The target, an NFACT RNA-binding domain-containing protein from Phycodnaviridae: MKTYISRDGIQIKVGENAKENDSLTLSSYPREWWMHVDGGPGSHVIICHEENTIPKETKRDAALLAIHHSKSSSAKVVRVNLVRVDQVIKDERIKNHGQVYLDGEVMQLVVFPNKERARLDRFLS

The starting binder, an antibody Fv with heavy and light variable domains: VH: QVQLQESGPGLVKPSQTLSLTCSFSGFSASNDFIGIGWIRQPSGKGLEWLAHIFFIGREVYNPSLKSRLTISKDTSKNQVSLKITSVTAADTAVYFCARFESIDFYFDSWGQGTLVTVSS VL: DIQMTQSTSSLSASVGDRVTITCRASQSVIRYLNWYQQKPGKAVKLLIYWASSLHSGVPSRFSGSGSGTDYTLTISSLQQEDFATYFCQQQLISQWTFGQGTKLEIK

Backbone model:
Amino acid sequence: MKTYISRDGIQIKVGENAKENDSLTLSSYPREWWMHVDGGPGSHVIICHEENTIPKETKRDAALLAIHHSKSSSAKVVRVNLVRVDQVIKDERIKNHGQVYLDGEVMQLVVFPNKERARLDRFLS
Amino acid sequence: QVQLQESGPGLVKPSQTLSLTCSFSGFSASNDFIGIGWIRQPSGKGLEWLAHIFFIGREVYNPSLKSRLTISKDTSKNQVSLKITSVTAADTAVYFCARFESIDFYFDSWGQGTLVTVSS
Amino acid sequence: DIQMTQSTSSLSASVGDRVTITCRASQSVIRYLNWYQQKPGKAVKLLIYWASSLHSGVPSRFSGSGSGTDYTLTISSLQQEDFATYFCQQQLISQWTFGQGTKLEIK
């Protein structure tokens, strides 16, 4: 499990494997925010912020971390799903660790990771 | 079968640090989906949540008590501790620890409580 | 933060009465609300979670209801052992808060 601090001073938590993804998501509060890359394997990312609006720098930081911790980390364009934690459903019929359904409206961020390299480098040093 | 027991100093002088320990059995501190919270009750008053910790390591504190609180776990001893710095008479209360599960966030098992008095 | 208000601090009733205890949140808690029972000399006991779900081992005379900001705990037929103080608690946001408590006294 990795914890990062956004430019706005907000914690961003990232699971490093399927069991950690389950533990992280299931231990997060209903009104916190959840991110995951669209269309492929990757980490669950929690923004530890319960307000209705995520600060702009935090949203961008979290999206880049979700991409970095995914199989899409070298792609030119990546879509990142964004929901509230209580929209993430772990039905008992989902046997595989780290697999979930998303209920309700799903926001998407379109990210160009090569144009955000300096932002990512802040977390990798 | 789940049991929680608080232990503390009973009496603490003003300005000192209050240290409390919750010892538990019937569940494991290595279970990532469980946590312990601390709640206090001054005499004749209601319940006040102080802090909680998930065994995965996430900690949350009551902001009205600012930076006076520190919660920690010792997984090898099945214990969770709370420290309150710079105590005053307002910190005199019965202190409880209680278990919660990550999905449900309700306190399903409580200790009996331990009285702490802050007095000269 | 979310303030929880139990407007009645003390309530007297007789064995067999139907009793209703109310709890109001300063903003909607979307049914993320729990009820607890506290008796002198005993551990605090969970009664109801998620507004209306009965915790294991709690007698069926206890029920919870409500939505948004307004929630109630009902005891359909009061028993001698139900003399206690009852607290509501919100779990919607991480700064968990309790109501002030309602003391139920047997006439």

The site combined a helical stretch of the target, bearing Ser23, Leu26 and Ser27, with the loop from Tyr29 to Glu32 and the nearby Glu50. In the starting design, target Tyr29 was surrounded by heavy His52, Phe54, Arg58, Val60 and Phe105 and by light Ser94 and Trp96. The heavy chain also covered the helix, while the light chain met target Pro30, Arg31 and Glu50.

All structures and binding effects here are computed predictions, not experimental results. Residues are numbered sequentially along each chain, not by an antibody scheme.

The first step paired light L92F with light I93G in CDR-L3, and the variant was superior to the start by the score. Leu92 had rested against target Arg31. Phe92 lay against both Pro30 and Arg31, and its backbone hydrogen-bonded to that of Arg31. Gly93 gave up the isoleucine's packing against target Glu50 and only grazed the site, while light Ile2 and Gln27 gained contacts with target Arg31. A flexible glycine may have helped the ring settle, though this step alone could not divide the credit. Both edits were carried forward.

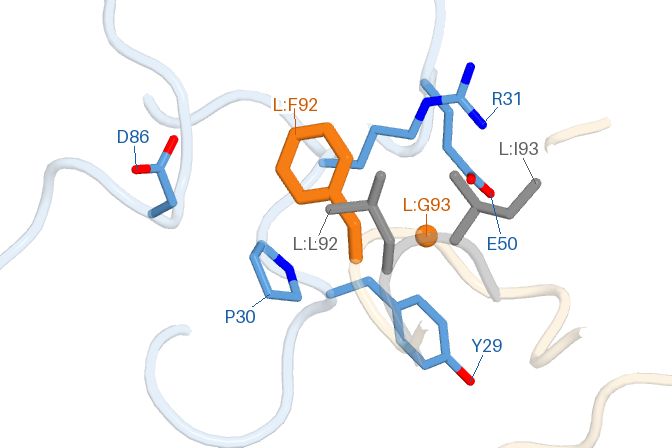
Light L92F and I93G beside target Tyr29, Pro30, Arg31, Glu50 and Asp86, with old side chains in gray, new ones in orange and target residues in blue. Each close-up shows one of several predicted models, with close polar atoms joined by dashes; only those that persist from model to model count as bonds in the text.

Light Q91S, in the same loop, was predicted to be harmful relative to the best design so far. Neither glutamine nor serine did more than brush target Pro30, so direct contacts explained little. Elsewhere, light Trp96 lost its packing against target Tyr29, although heavy Ser102 regained a contact with target Ser27. The longer glutamine may have supported the loop shape that positioned Trp96. Gln91 was kept.

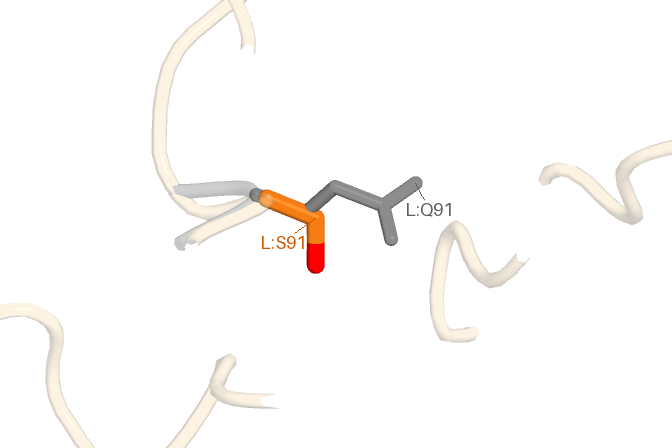
Light Q91S, with no target residue near enough to be drawn.

Heavy D32W in CDR-H1 and light Y32G in CDR-L1 came next, and together they were far inferior by the score. In the best design so far, heavy Asp32 hydrogen-bonded to target Ser23, and light Tyr32 leaned on target Pro30 and Asp86. The variant could not be placed reliably on the target, leaving its contacts unknown. Either a bulky ring at a small polar contact or the loss of the ring over Pro30 could have been responsible. Neither edit was retained.

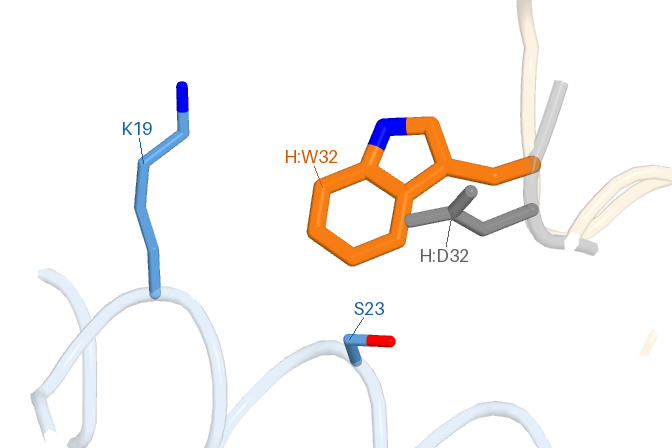
Heavy D32W near target Lys19 and Ser23.

The combination of light S94I and light W96M in CDR-L3 was predicted to be very harmful. Ser94 and Trp96 had both lined the pocket around target Tyr29, and Ser94 had held target Glu50 through backbone and side-chain hydrogen bonds. No dependable pose emerged for the variant. Isoleucine has no hydroxyl to offer a carboxylate, and methionine lacks the broad face of an indole, so either edit might have disrupted this region. The pair was dropped.

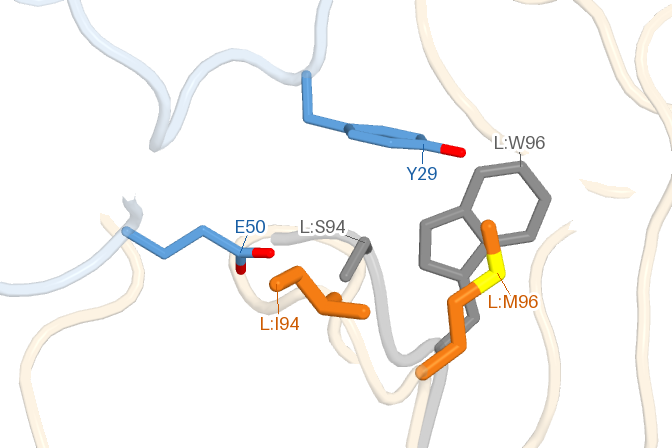
Light S94I and W96M laid onto the earlier design's pose, with target Tyr29 and Glu50.

Light F92L restored the leucine while leaving Gly93 in place, and by the score it was inferior to the best design so far. Leucine still touched target Pro30 and Arg31, but the backbone hydrogen bond to Arg31 disappeared, as did the contact from light Ile2. Heavy Asp32 and Ser102 lost hydrogen bonds to the target helix, while heavy Ile56 gained packing. This single edit showed that Phe92 mattered in its own right, perhaps because its ring held the loop where the backbones could pair. Phe92 stayed.

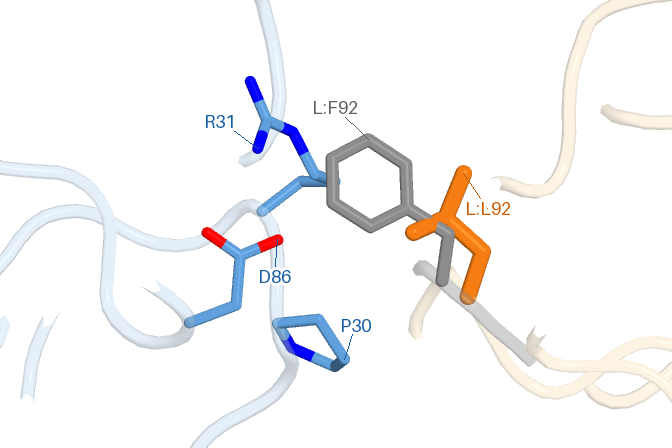
Light F92L with target Pro30, Arg31 and Asp86.

In CDR-H1, heavy F33T was predicted to be harmless, leaving the score about level. Phe33 had reached target Ser23 and Leu26, whereas threonine reached only Leu26. A small side chain that preserved the leucine contact apparently sufficed, suggesting that the ring added little. With no gain, the edit was not adopted.

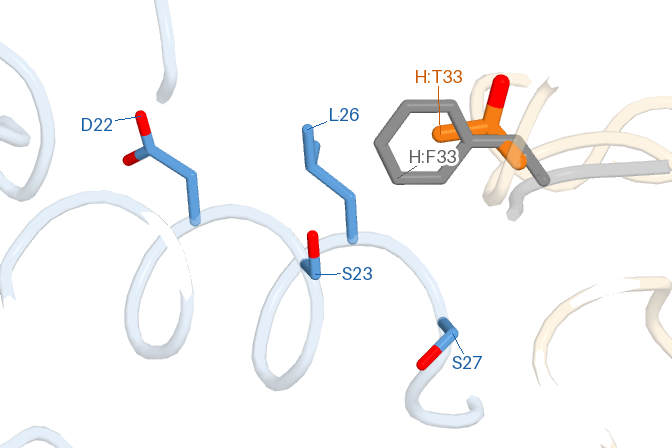
Heavy F33T facing target Asp22, Ser23, Leu26 and Ser27.

Light F92W was neither superior nor inferior by the score. Tryptophan preserved the packing against target Pro30 and Arg31 and the backbone hydrogen bond, and it also extended to target Asp86. Both aromatic residues thus supported a bond that leucine did not, while the extra reach brought no evident benefit. The best design so far kept phenylalanine.

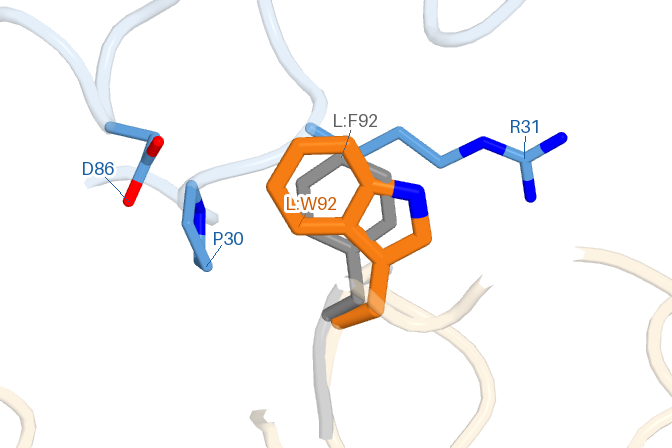
Light F92W against target Pro30, Arg31 and Asp86.

A step combining heavy F105I in CDR-H3 with light S94Y gave a variant far inferior by the score. Phe105 had been in contact with target Pro30, and Ser94 with target Tyr29 and Glu50. The modelled complex was too uncertain to show what replaced these contacts. Tyrosine retains a hydroxyl but carries it much farther from the backbone, probably a poor fit for the serine's space. Losing the heavy-chain ring could also have contributed, and both edits were discarded.

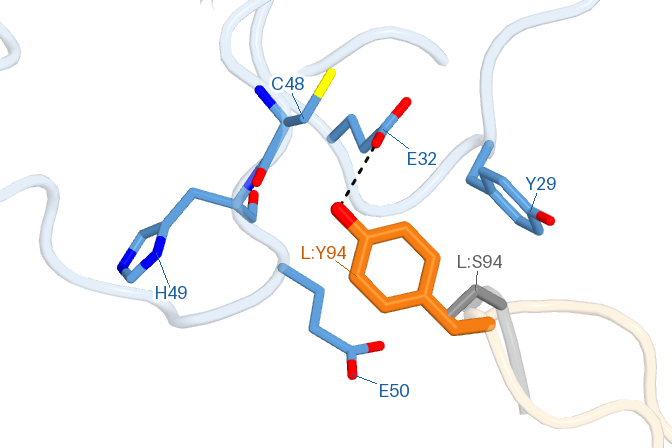
Light S94Y among target Tyr29, Glu32, Cys48, His49 and Glu50.

Light Y32K together with light F92L was predicted to be harmful. Where Tyr32 had covered target Pro30 and Asp86, lysine only skimmed Pro30 and formed no salt bridge with the aspartate. Leu92 again kept its packing but lacked the backbone bond to target Arg31. Because F92L had been unfavorable alone, the lysine's own effect remained unclear, beyond its failure to rescue the leucine. Neither edit went forward.

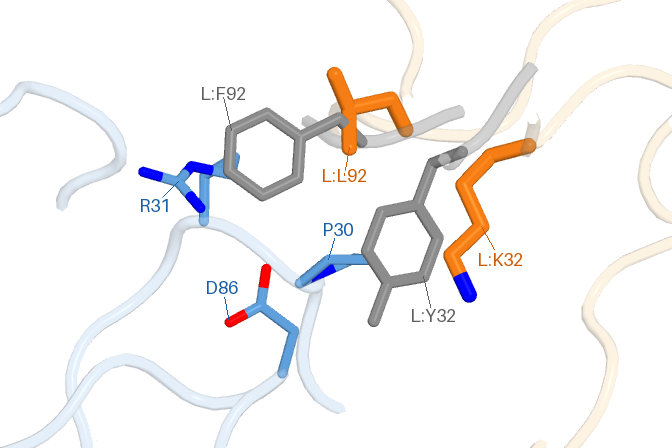
Light F92L and Y32K beside target Pro30, Arg31 and Asp86.

With light W96Y alone, the design was far inferior by the score. Trp96 had packed against target Tyr29, and the tyrosine variant yielded no trustworthy placement. Aromatic character was therefore not enough at this position. The size or shape of the indole was probably needed to complete that wall of the pocket, and Trp96 remained.

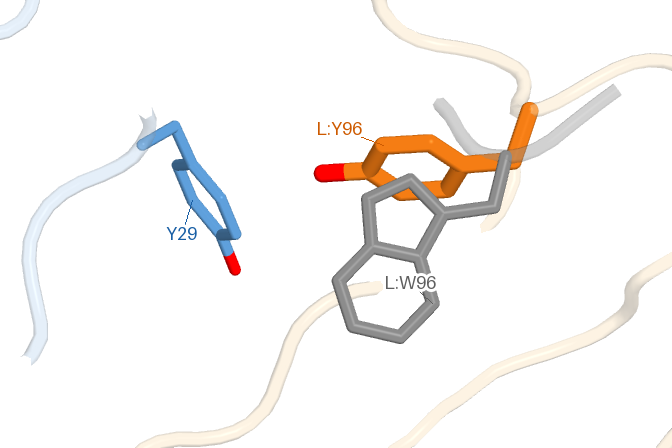
Light W96Y laid onto the earlier design's pose, next to target Tyr29.

Heavy F33I and heavy R58Q, the latter in CDR-H2, were jointly predicted to be very harmful. Phe33 had touched target Ser23 and Leu26. Arg58 had lain against target Tyr29 and formed a salt bridge with target Glu32, despite sitting near the positive charge of target Lys13. The variant's binding geometry was unresolved. Since position 33 had tolerated threonine, loss of the arginine seemed the likelier cause, but R58Q was not tested alone. Both edits were set aside.

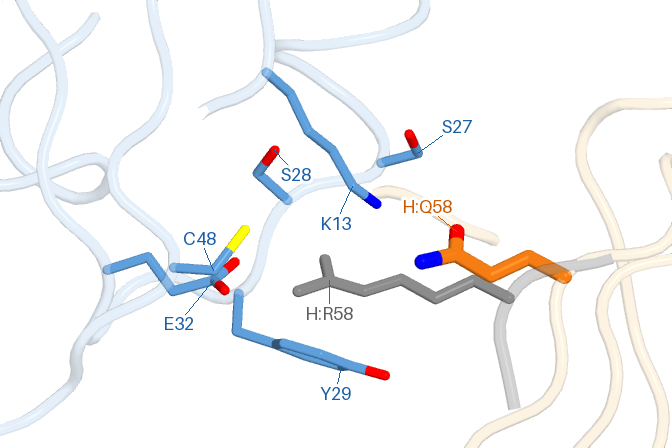
Heavy R58Q laid onto the earlier design's pose, with target Lys13, Ser27, Ser28, Tyr29, Glu32 and Cys48.

Heavy I103Y in CDR-H3 was superior by the score. In the best design so far, Ile103 had made only glancing contact with target Leu26. Tyr103 packed against that leucine and formed a backbone-to-backbone hydrogen bond with it. Heavy Ile56, Ser102 and Phe105 gained packing along the target helix, while heavy Asp32 and Ser102 lost hydrogen bonds. A closer fit against the helix plausibly outweighed those losses, and Tyr103 was carried forward.

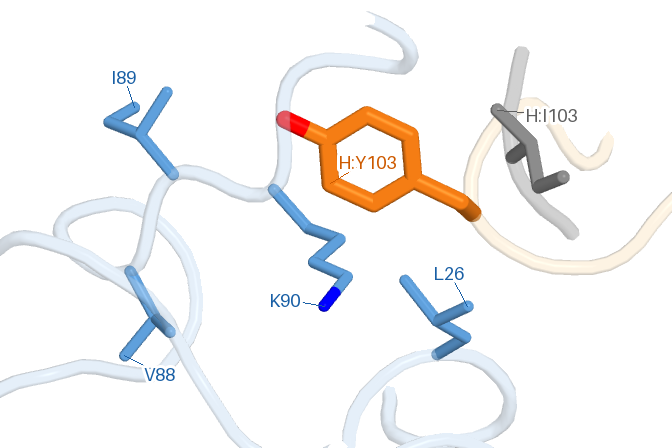
Heavy I103Y with target Leu26, Val88, Ile89 and Lys90.

In CDR-L1, light I30G was predicted to be helpful. Ile30 had scarcely reached target Asp86, and glycine made no steady target contact. Light Phe92 now packed against that aspartate, but light Arg31 lost a salt bridge to it and light Tyr32 lost a hydrogen bond. Heavy Phe105 also lost contact with target Ser27. These changes did not readily explain the gain, although glycine may have let the loop relax. The edit joined the best design so far.

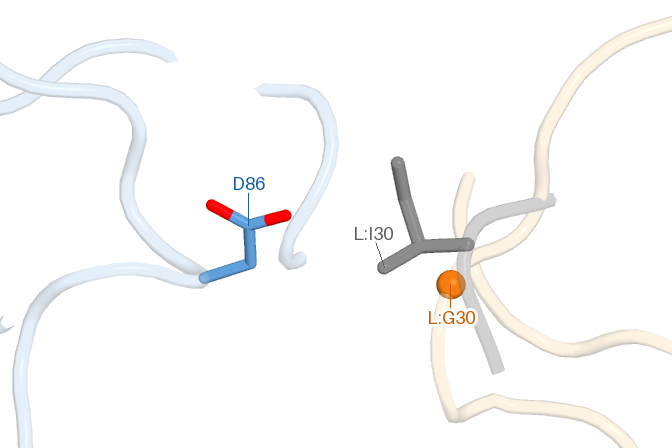
Light I30G near target Asp86.

Heavy Y103I and light F92L returned both positions to their starting residues, and the result was far inferior by the score. By this stage Tyr103 also lay against target Lys90 and hydrogen-bonded to its backbone. Isoleucine lost those contacts while keeping the packing and backbone bond with target Leu26, so that bond did not require tyrosine. Leu92 lost the contact with target Asp86 and the backbone bond to target Arg31. Earlier single edits suggested that both reversions contributed, and neither was kept.

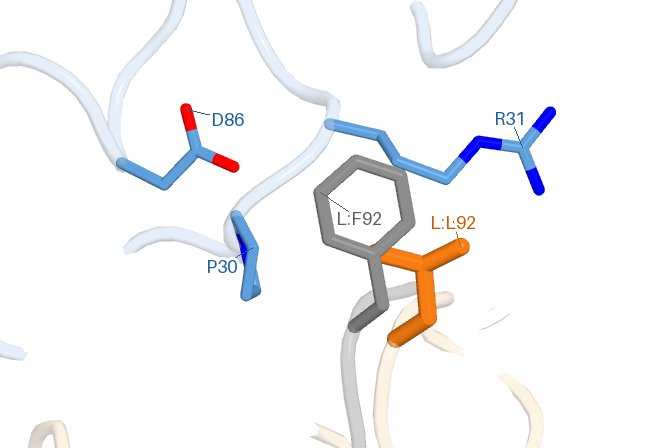
Light F92L alongside target Pro30, Arg31 and Asp86.

The best design overall carried light I30G, L92F and I93G with heavy I103Y. It was far superior to the start by the score, and its interface was predicted with confidence.

Its sequence: VH: QVQLQESGPGLVKPSQTLSLTCSFSGFSASNDFIGIGWIRQPSGKGLEWLAHIFFIGREVYNPSLKSRLTISKDTSKNQVSLKITSVTAADTAVYFCARFESYDFYFDSWGQGTLVTVSS VL: DIQMTQSTSSLSASVGDRVTITCRASQSVGRYLNWYQQKPGKAVKLLIYWASSLHSGVPSRFSGSGSGTDYTLTISSLQQEDFATYFCQQQFGSQWTFGQGTKLEIK

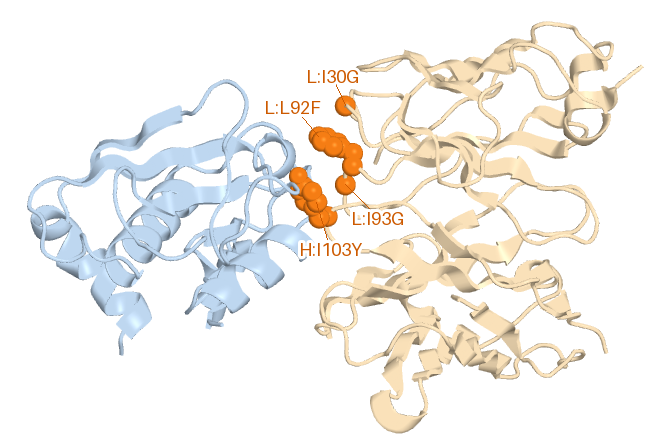
The whole final complex, with the target in pale blue, the binder in pale orange and side chains that differ from the start as orange spheres.

The predictions favored a binder that enclosed target Tyr29 and placed aromatic rings on either side of it. In the pocket, the clearest preference was for tryptophan at light 96. Heavy His52, Phe54 and Val60 also lined it but were never varied. On the flanks, the predictions favored phenylalanine or tryptophan at light 92, over target Pro30 and Arg31, and tyrosine at heavy 103, between target Leu26 and Lys90. Glutamine at light 91 and glycine at light 30 were preferred despite little direct contact, while glycine at light 93 was never assessed alone. Heavy 33 accepted either phenylalanine or threonine.

Paired edits gave more tentative support for a small hydroxyl side chain at light 94 facing target Glu50, arginine at heavy 58 facing target Glu32, and rings at light 32 and heavy 105 against target Pro30. The predictions argued against leucine at light 92, serine at light 91, tyrosine at light 96 and, less certainly, bulky residues at light 94.